Target, a bacterial four-helix bundle protein: MGNGEWAVGGDRPHERLDAWQQGTLLVKAIYGLSAGFPAEERFGLTQQMRRAAVSIPSNLAEGSARNGAREYAHFISVARGSLAELTTQIQIARMLGHLDDTTEILTLTDHVGRLLTGLHRKWSAQ

Starting binder, a nanobody (VHH) numbered sequentially along its chain: QVQLVESGGGLVQAGGSLRLSCAASGSFVVMFSSGWYRQAPGKQRELVAVIRVVGSADYADSVEGRSTISSDNAKNTVYLQLSSLKPEDTAVYYCNASALTGTSGGRSEEYWGQGTQVTVSS

A model of the two together, with the target as the first chain:
């Protein structure tokens, strides 16, 4: 049984998922990027983007704690929706001048998106 | 401000192993690429290994097969494991990273460590 399933995270099932790990990294990036937004956005775009970002790994954790593949697939679908919302908000932040280059953060959202799609397919086939 | 701090260098006998560490300071730092360069006396700085945020890595030919680069994104730390060390590996090893911070406006910026000496004795 090697140590592969324990080498990349903690001991809970969702913590070993690439999607959860990359999702938490995305949260960190959004907190960093939005920390530089104008104070006027504190309860606007900053708050909304942080909420959407946090929802991604949170739904993966919640889904993995539930019984059954169908319910897990539902939580993965909610995470995908939050990613779409966040991706739009990143583009809005660029349009408003709060971000001047979104290339790298959108590469990360694309990567998380591919991971969530694969995970959703896996658990929808159950 | 991001600071990259290397550790793990030193004197090693040929055939031995080292693990270099590079920790990035700062709030909400995300390294989109990070890695190691080295410079021997009188030579140009050359790439040793690079790892991207999505996990893919590239290695210079001179260390391929005896090196492993890895990252711990929670700790903002990149590691280079070198084994089967040769006197030719003697150099100052520099950490390099392209990182997003809260002050970058969405653009990653390049950072360099101060370097750590690796000396391989025969």
């Amino acid at each position: 049984m090697g140590n592969g399933e324990w080498a990349v995270g903690g001991d809970r099932p969702h913590e070993r998922l690439d999607a959860w790990q990359q999702g938490t990294l995305l949260v960190k990036a959004i907190y960093g990027l939005s920390a530089g937004f104008p104070a006027e956005e504190r309860f606007g775009l900053t708050q909304q983007m942080r909420r959407a970002a946090v929802s991604i790994p949170s739904n993966l954790a919640e889904g993995s704690a539930r019984n059954g593949a169908r319910e897990y697939a539902h939580f993965i679908s909610v995470a995908r929706g939050s990613l779409a919302e966040l991706t739009t908000q990143i583009q809005i932040a660029r349009m408003l001048g709060h971000l001047d280059d979104t290339t790298e953060i959108l590469t990360l959202t694309d990567h998380v998106g591919r991971l969530l799609t694969g995970l959703h397919r896996k658990w929808s086939a159950q | 401000q991001v600071q990259l701090v290397e550790s793990g260098g030193g004197l090693v006998q040929a055939g031995g192993s080292l693990r270099l560490s590079c920790a990035a300071s700062g709030s909400f730092v995300v390294m989109f690429s990070s890695g190691w360069y080295r410079q021997a006396p009188g030579k140009q700085r050359e790439l040793v290994a690079v790892i991207r945020v999505v996990g893919s890595a590239d290695y210079a030919d001179s260390v391929e097969g005896r090196s492993t680069i890895s990252s711990d994104n929670a700790k903002n730390t990149v590691y280079l494991q070198l084994s089967s060390l040769k006197p030719e590996d003697t150099a100052v090893y520099y950490c390099n990273a392209s990182a997003l911070t809260g002050t970058s406006g969405g653009r990653s910026e390049e950072y360099w460590g101060q370097g750590t000496q690796v000396t391989v004795s025969s």

The site spans two helical stretches of the target, Gln22 to Gly36 and Glu104 to Arg114, and the loop from Gly97 to Asp101. In the starting design, CDR1 lies across both stretches, CDR2 reaches target Gln22, Leu25 and His111, and CDR3 meets target Asp100, Asp101 and Glu104. All structures and binding outcomes here are computed predictions, and none has been measured. Substitutions always refer to the binder, and each mutant is built from and compared with the running best, initially the starting design.

Under T101F and G106D, the predicted interface becomes far weaker. Both CDR3 positions originally graze target Leu33, and the mutant yields no reliable pose. A bulky ring may crowd the site, or the new carboxylate may be repelled by target Asp101, but the two effects cannot be separated. Neither substitution is kept.

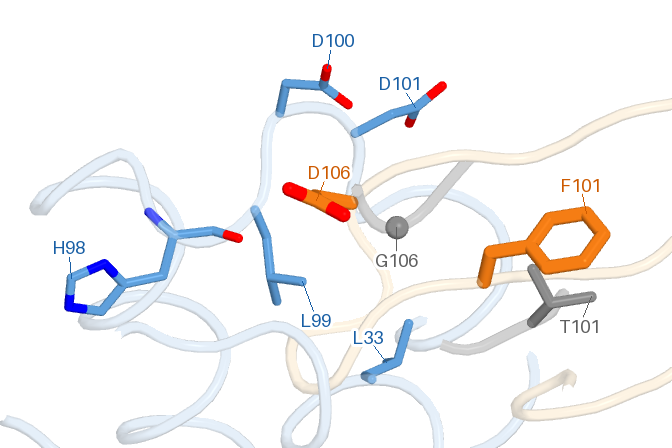
T101F and G106D, laid onto the earlier pose near target Leu33, Asp100 and Asp101, with old side chains gray, new ones orange and target residues blue. These views use one predicted model apiece and draw its polar contacts as dashes; the text goes by what most predictions agree on, which may be fewer bonds.

S56G with A57P leaves predicted binding essentially as it is. Neither CDR2 position contacts the target consistently, before or after, which may explain the tolerance. Binder Val54 gains a contact with target Thr107, but the running best stands.

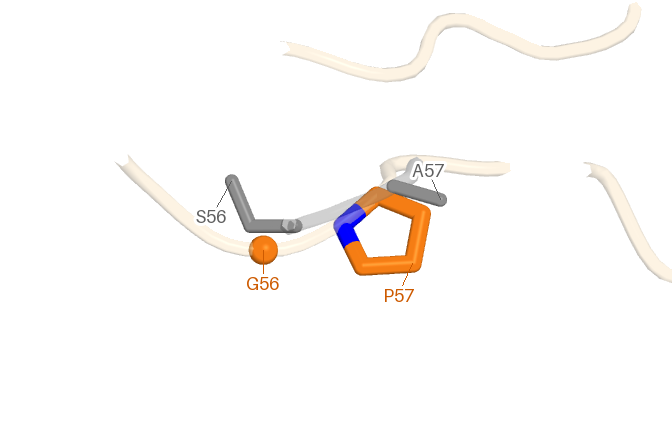
S56G and A57P, with no target residue close enough to draw.

For F32I, the prediction is better binding. Like the phenylalanine, Ile32 in CDR1 rests against target Glu104 and Leu108. Binder Val54 now reaches target Thr107 and binder Leu100 reaches target Glu104, although binder Asn76 and Ser108 each lose a hydrogen bond. A smaller hydrophobic side chain may let its neighbors settle closer. This mutant becomes the running best.

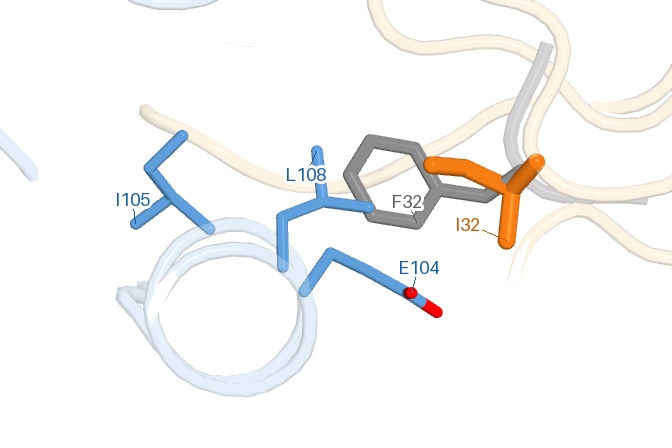
F32I beside target Glu104, Ile105 and Leu108.

For modelled binding, V53S is very harmful. Val53 in CDR2 covers target Leu25 and Leu108, whereas serine offers only a backbone hydrogen bond to target Gln22. The binder shifts, and its Phe28 and Ile32 lose packing contacts too. The leucine pair appears to need a nonpolar partner, and valine stays.

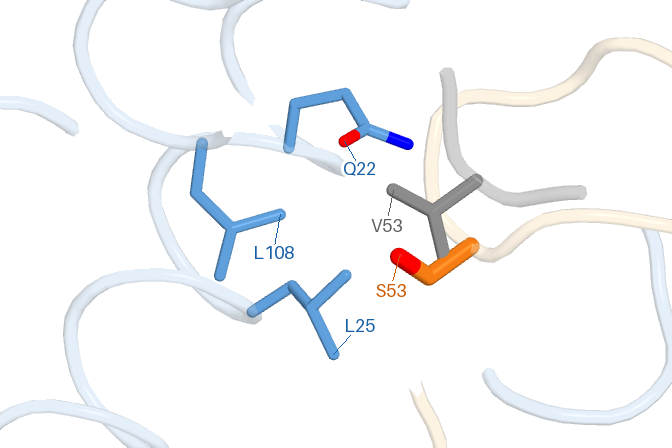
V53S beside target Gln22, Leu25 and Leu108.

With R107K in place, the binder is expected to bind less well. Arg107 in CDR3 lies against target Asp101, which lysine hardly reaches, and binder Phe28 loses target Tyr31 and Gly32. Since the charge is unchanged, arginine's length or flat guanidinium group may be what matters. Arginine is retained.

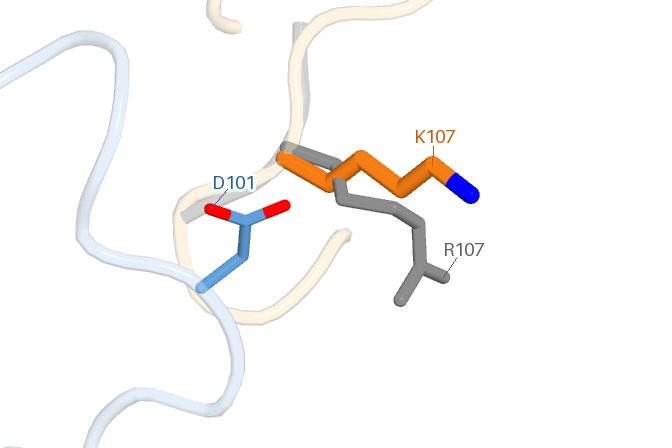
R107K beside target Asp101.

Under F28Y, I32T and L100A, the computed interface weakens. Tyr28 preserves the contacts with target Tyr31 and Gly32. Thr32 hydrogen-bonds to target Glu104 but gives up target Leu108, and Ala100 retains little of leucine's contact with that glutamate. Lost nonpolar surface plausibly outweighs the added hydrogen bonds, and the mutant is dropped.

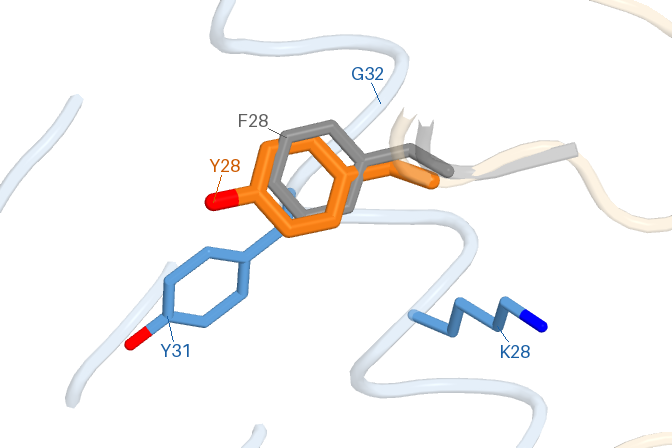
F28Y beside target Lys28, Tyr31 and Gly32.

Together, V53T, R107F and S108D sharply weaken predicted binding, and no dependable pose emerges. They put a hydroxyl by target Leu25 and Leu108, remove a positive charge by target Asp101, and add a negative one by target Glu104. Any of these could contribute, and none is kept.

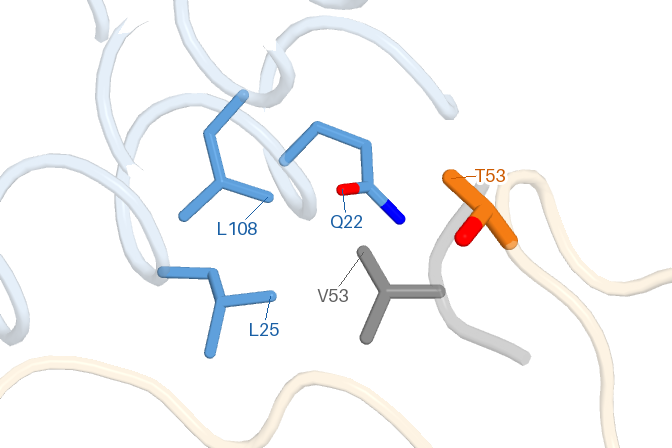
V53T, laid onto the earlier pose near target Gln22, Leu25 and Leu108.

The prediction for V54P with G102K is much worse binding. Pro54 keeps target His111 but loses Thr107. Lys102 meets target Ala35, where glycine only brushed Gly32 and Leu33. The pose moves, perhaps because proline constrains CDR2 or because lysine fits poorly against the helix. The running best is unchanged.

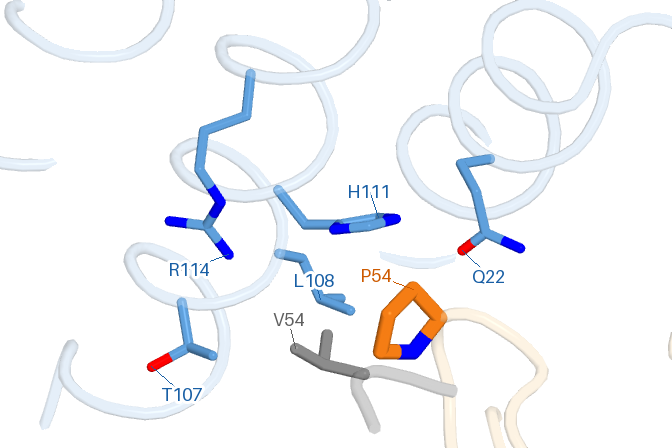
V54P near target Thr107, Leu108 and His111.

For predicted binding, G102P is inconsequential. Proline turns glycine's glancing contact into packing against target Gly32 and Ala35, and binder Arg107 forms a salt bridge with target Asp101. However, the binder shifts and its Ile32 loses target Leu108, so gains and losses may cancel. The mutant is not adopted.

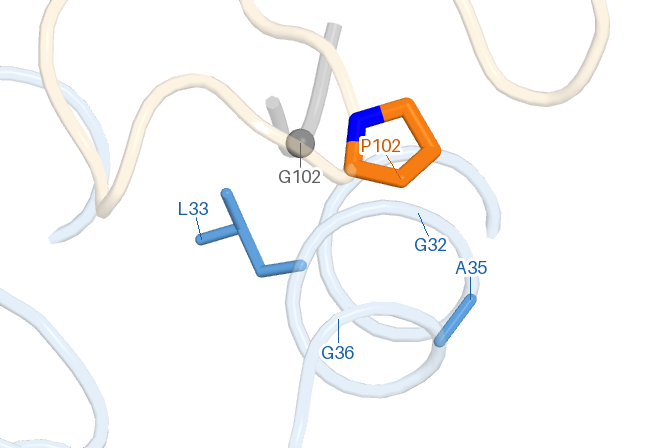
G102P beside target Gly32, Leu33, Ala35 and Gly36.

With F28G, V54T and R107K in place, the binder is expected to bind far less well. Gly28 has no ring to lay against target Tyr31, Thr54 loses target Thr107, and Lys107 scarcely meets target Asp101. Binder Ile32 also leaves target Leu108. R107K is unfavorable alone, and the larger drop here suggests an added cost from one or both of the others. All three are discarded.

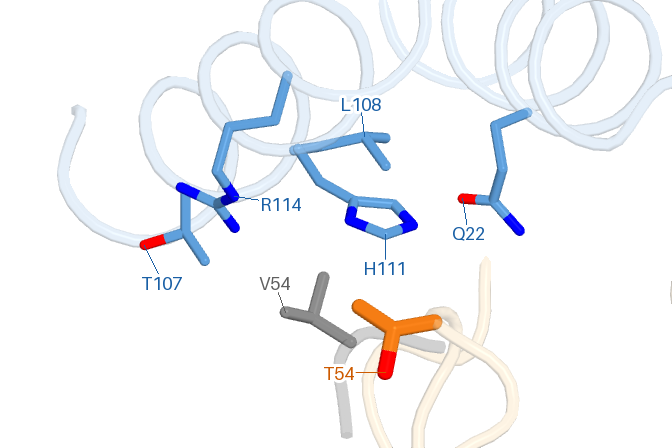
V54T near target Thr107, Leu108 and His111.

Under I51T and S108A, the modelled interface becomes stronger. Position 51 has no consistent target contact with either residue, and position 108 only skims target Glu104 as serine or alanine. The contacts do not explain the gain. Both substitutions join F32I in the running best.

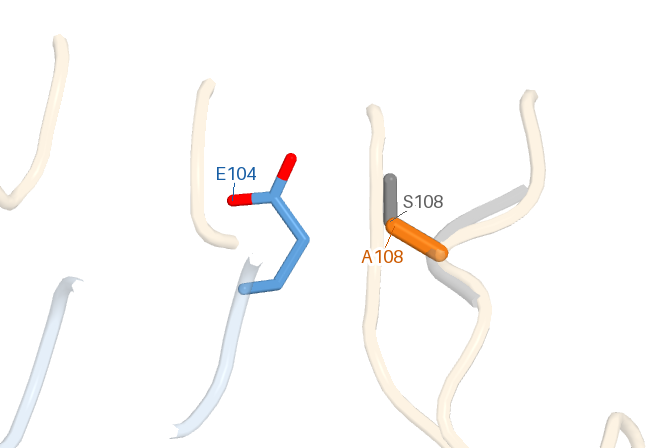
S108A beside target Glu104.

In this new background, V53S weakens predicted binding. Valine's packing against target Leu25 and Leu108 gives way to faint contacts with those leucines, Gln22 and His111. The penalty is smaller than before but again points to a need for nonpolar bulk, and Val53 remains.

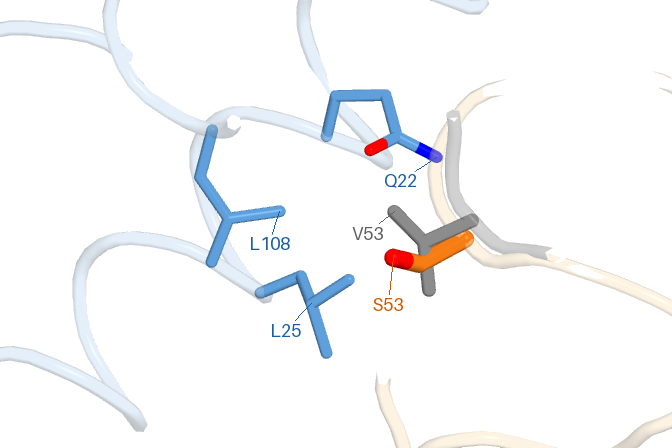
V53S beside target Gln22, Leu25 and Leu108.

For V54T with R107K, the forecast is much worse binding. Thr54 gains a backbone hydrogen bond to target His111 but loses Thr107, while Lys107 actually touches target Asp101 more than arginine does here. The pose shifts, pulling binder Phe28 off target Tyr31 and Gly32, and binder Val53 off target Leu108. These wider losses may account for the decline, and the pair is rejected.

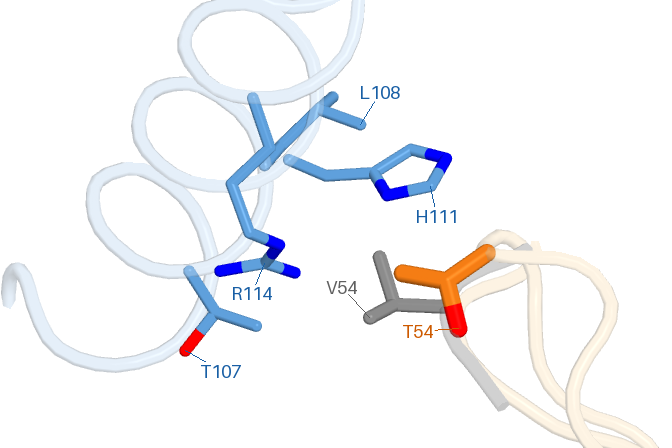
V54T near target Thr107, His111 and Arg114.

For computed binding, the combination of V30T, G102P and G105R is beneficial. Thr30 keeps target Ala29 but releases Leu25 and Lys28, and Pro102 settles against target Ala35. Arg105 preserves glycine's backbone hydrogen bonds with target Asp100 and Asp101, adding a salt bridge to Asp100 and a hydrogen bond to the backbone of target Gly97. Binder Phe28, Asn73 and Ala108 also gain contacts. Arginine suits this acidic loop, although its contribution is not isolated. All three enter the running best.

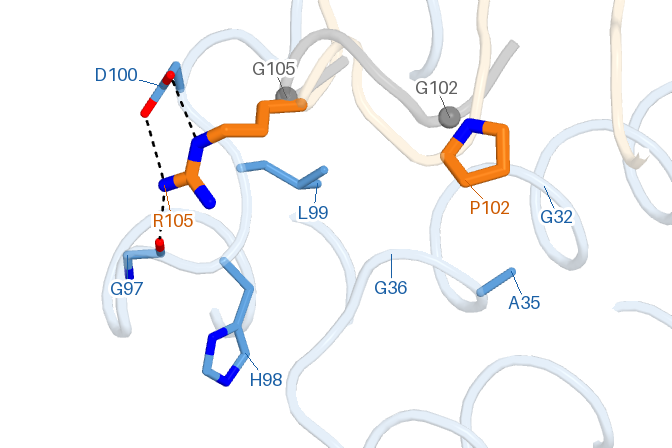
G102P and G105R near target Ala35, Gly97 and Asp100.

With F28G, V54T and T101S in place, the binder is expected to bind about as well as before. Gly28 gives up target Tyr31 and Ala35, Thr54 loses target Thr107, and Ser101, like threonine, merely grazes target Gly32 and Leu33. The contacts do not readily explain this tolerance. Arg107 is intact, unlike in the earlier V54T mutants, and the added CDR3 contacts may compensate. The running best stands.

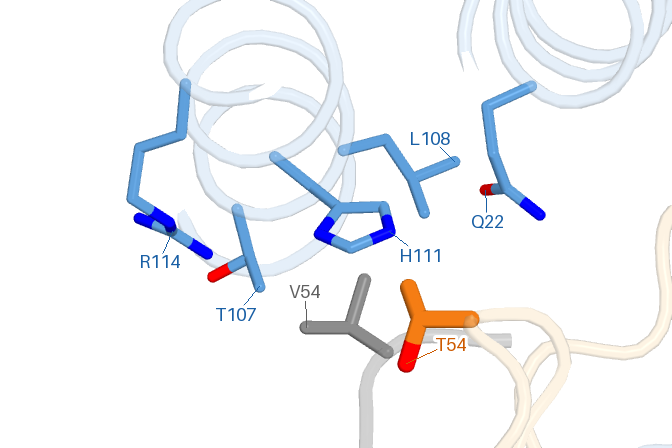
V54T near target Gln22, Thr107 and His111.

V54Y with R105Q greatly weakens predicted binding. Tyr54 still contacts target Thr107 and His111. Gln105 keeps the backbone hydrogen bonds and touches target Leu99 and Asp100, but loses the salt bridge and the bond to target Gly97. Binder Val29 also loses its hydrogen bond to target Lys28. The missing charge is a plausible cause, though tyrosine's bulk may contribute, and neither substitution is kept.

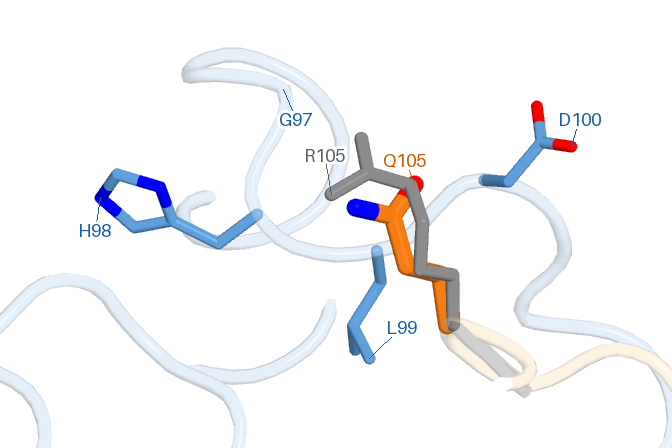
R105Q beside target Gly97, His98, Leu99 and Asp100.

The best design overall carries V30T, F32I, I51T, G102P, G105R and S108A. It has a confidently modelled interface and is predicted to bind far better than the starting design.

Final sequence: QVQLVESGGGLVQAGGSLRLSCAASGSFVTMISSGWYRQAPGKQRELVAVTRVVGSADYADSVEGRSTISSDNAKNTVYLQLSSLKPEDTAVYYCNASALTPTSRGRAEEYWGQGTQVTVSS

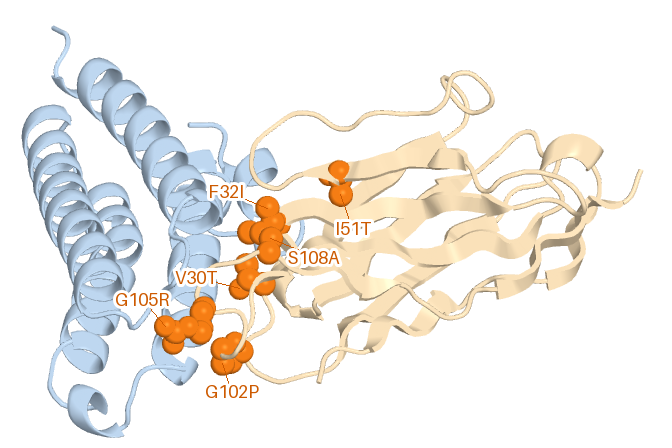
The final complex, with the target pale blue, the binder pale orange and side chains that differ from the start as orange spheres.

The predictions favor compact hydrophobic side chains against the target's helices: valine at binder position 53 for target Leu25 and Leu108, and isoleucine rather than phenylalanine at 32 for target Leu108. Binder Val54 covers target Thr107 and His111, and binder Leu100 covers target Leu33 and Glu104, though neither is tested alone. Binder Val29, Asn73 and Asn76 supply hydrogen bonds to target Lys28. Binder Phe28 rests on target Tyr31, Gly32 and Ala35 but appears dispensable in the final background.

At the acidic loop, the predictions favor backbone pairing backed by arginine, with binder Arg105 facing target Asp100 and binder Arg107 facing target Asp101. They disfavor serine at 53 and lysine at 107, each unfavorable on its own. More tentatively, since the evidence comes from combined substitutions, they argue against removing either arginine's charge or placing aspartate at binder positions 106 or 108, near the target's carboxylates.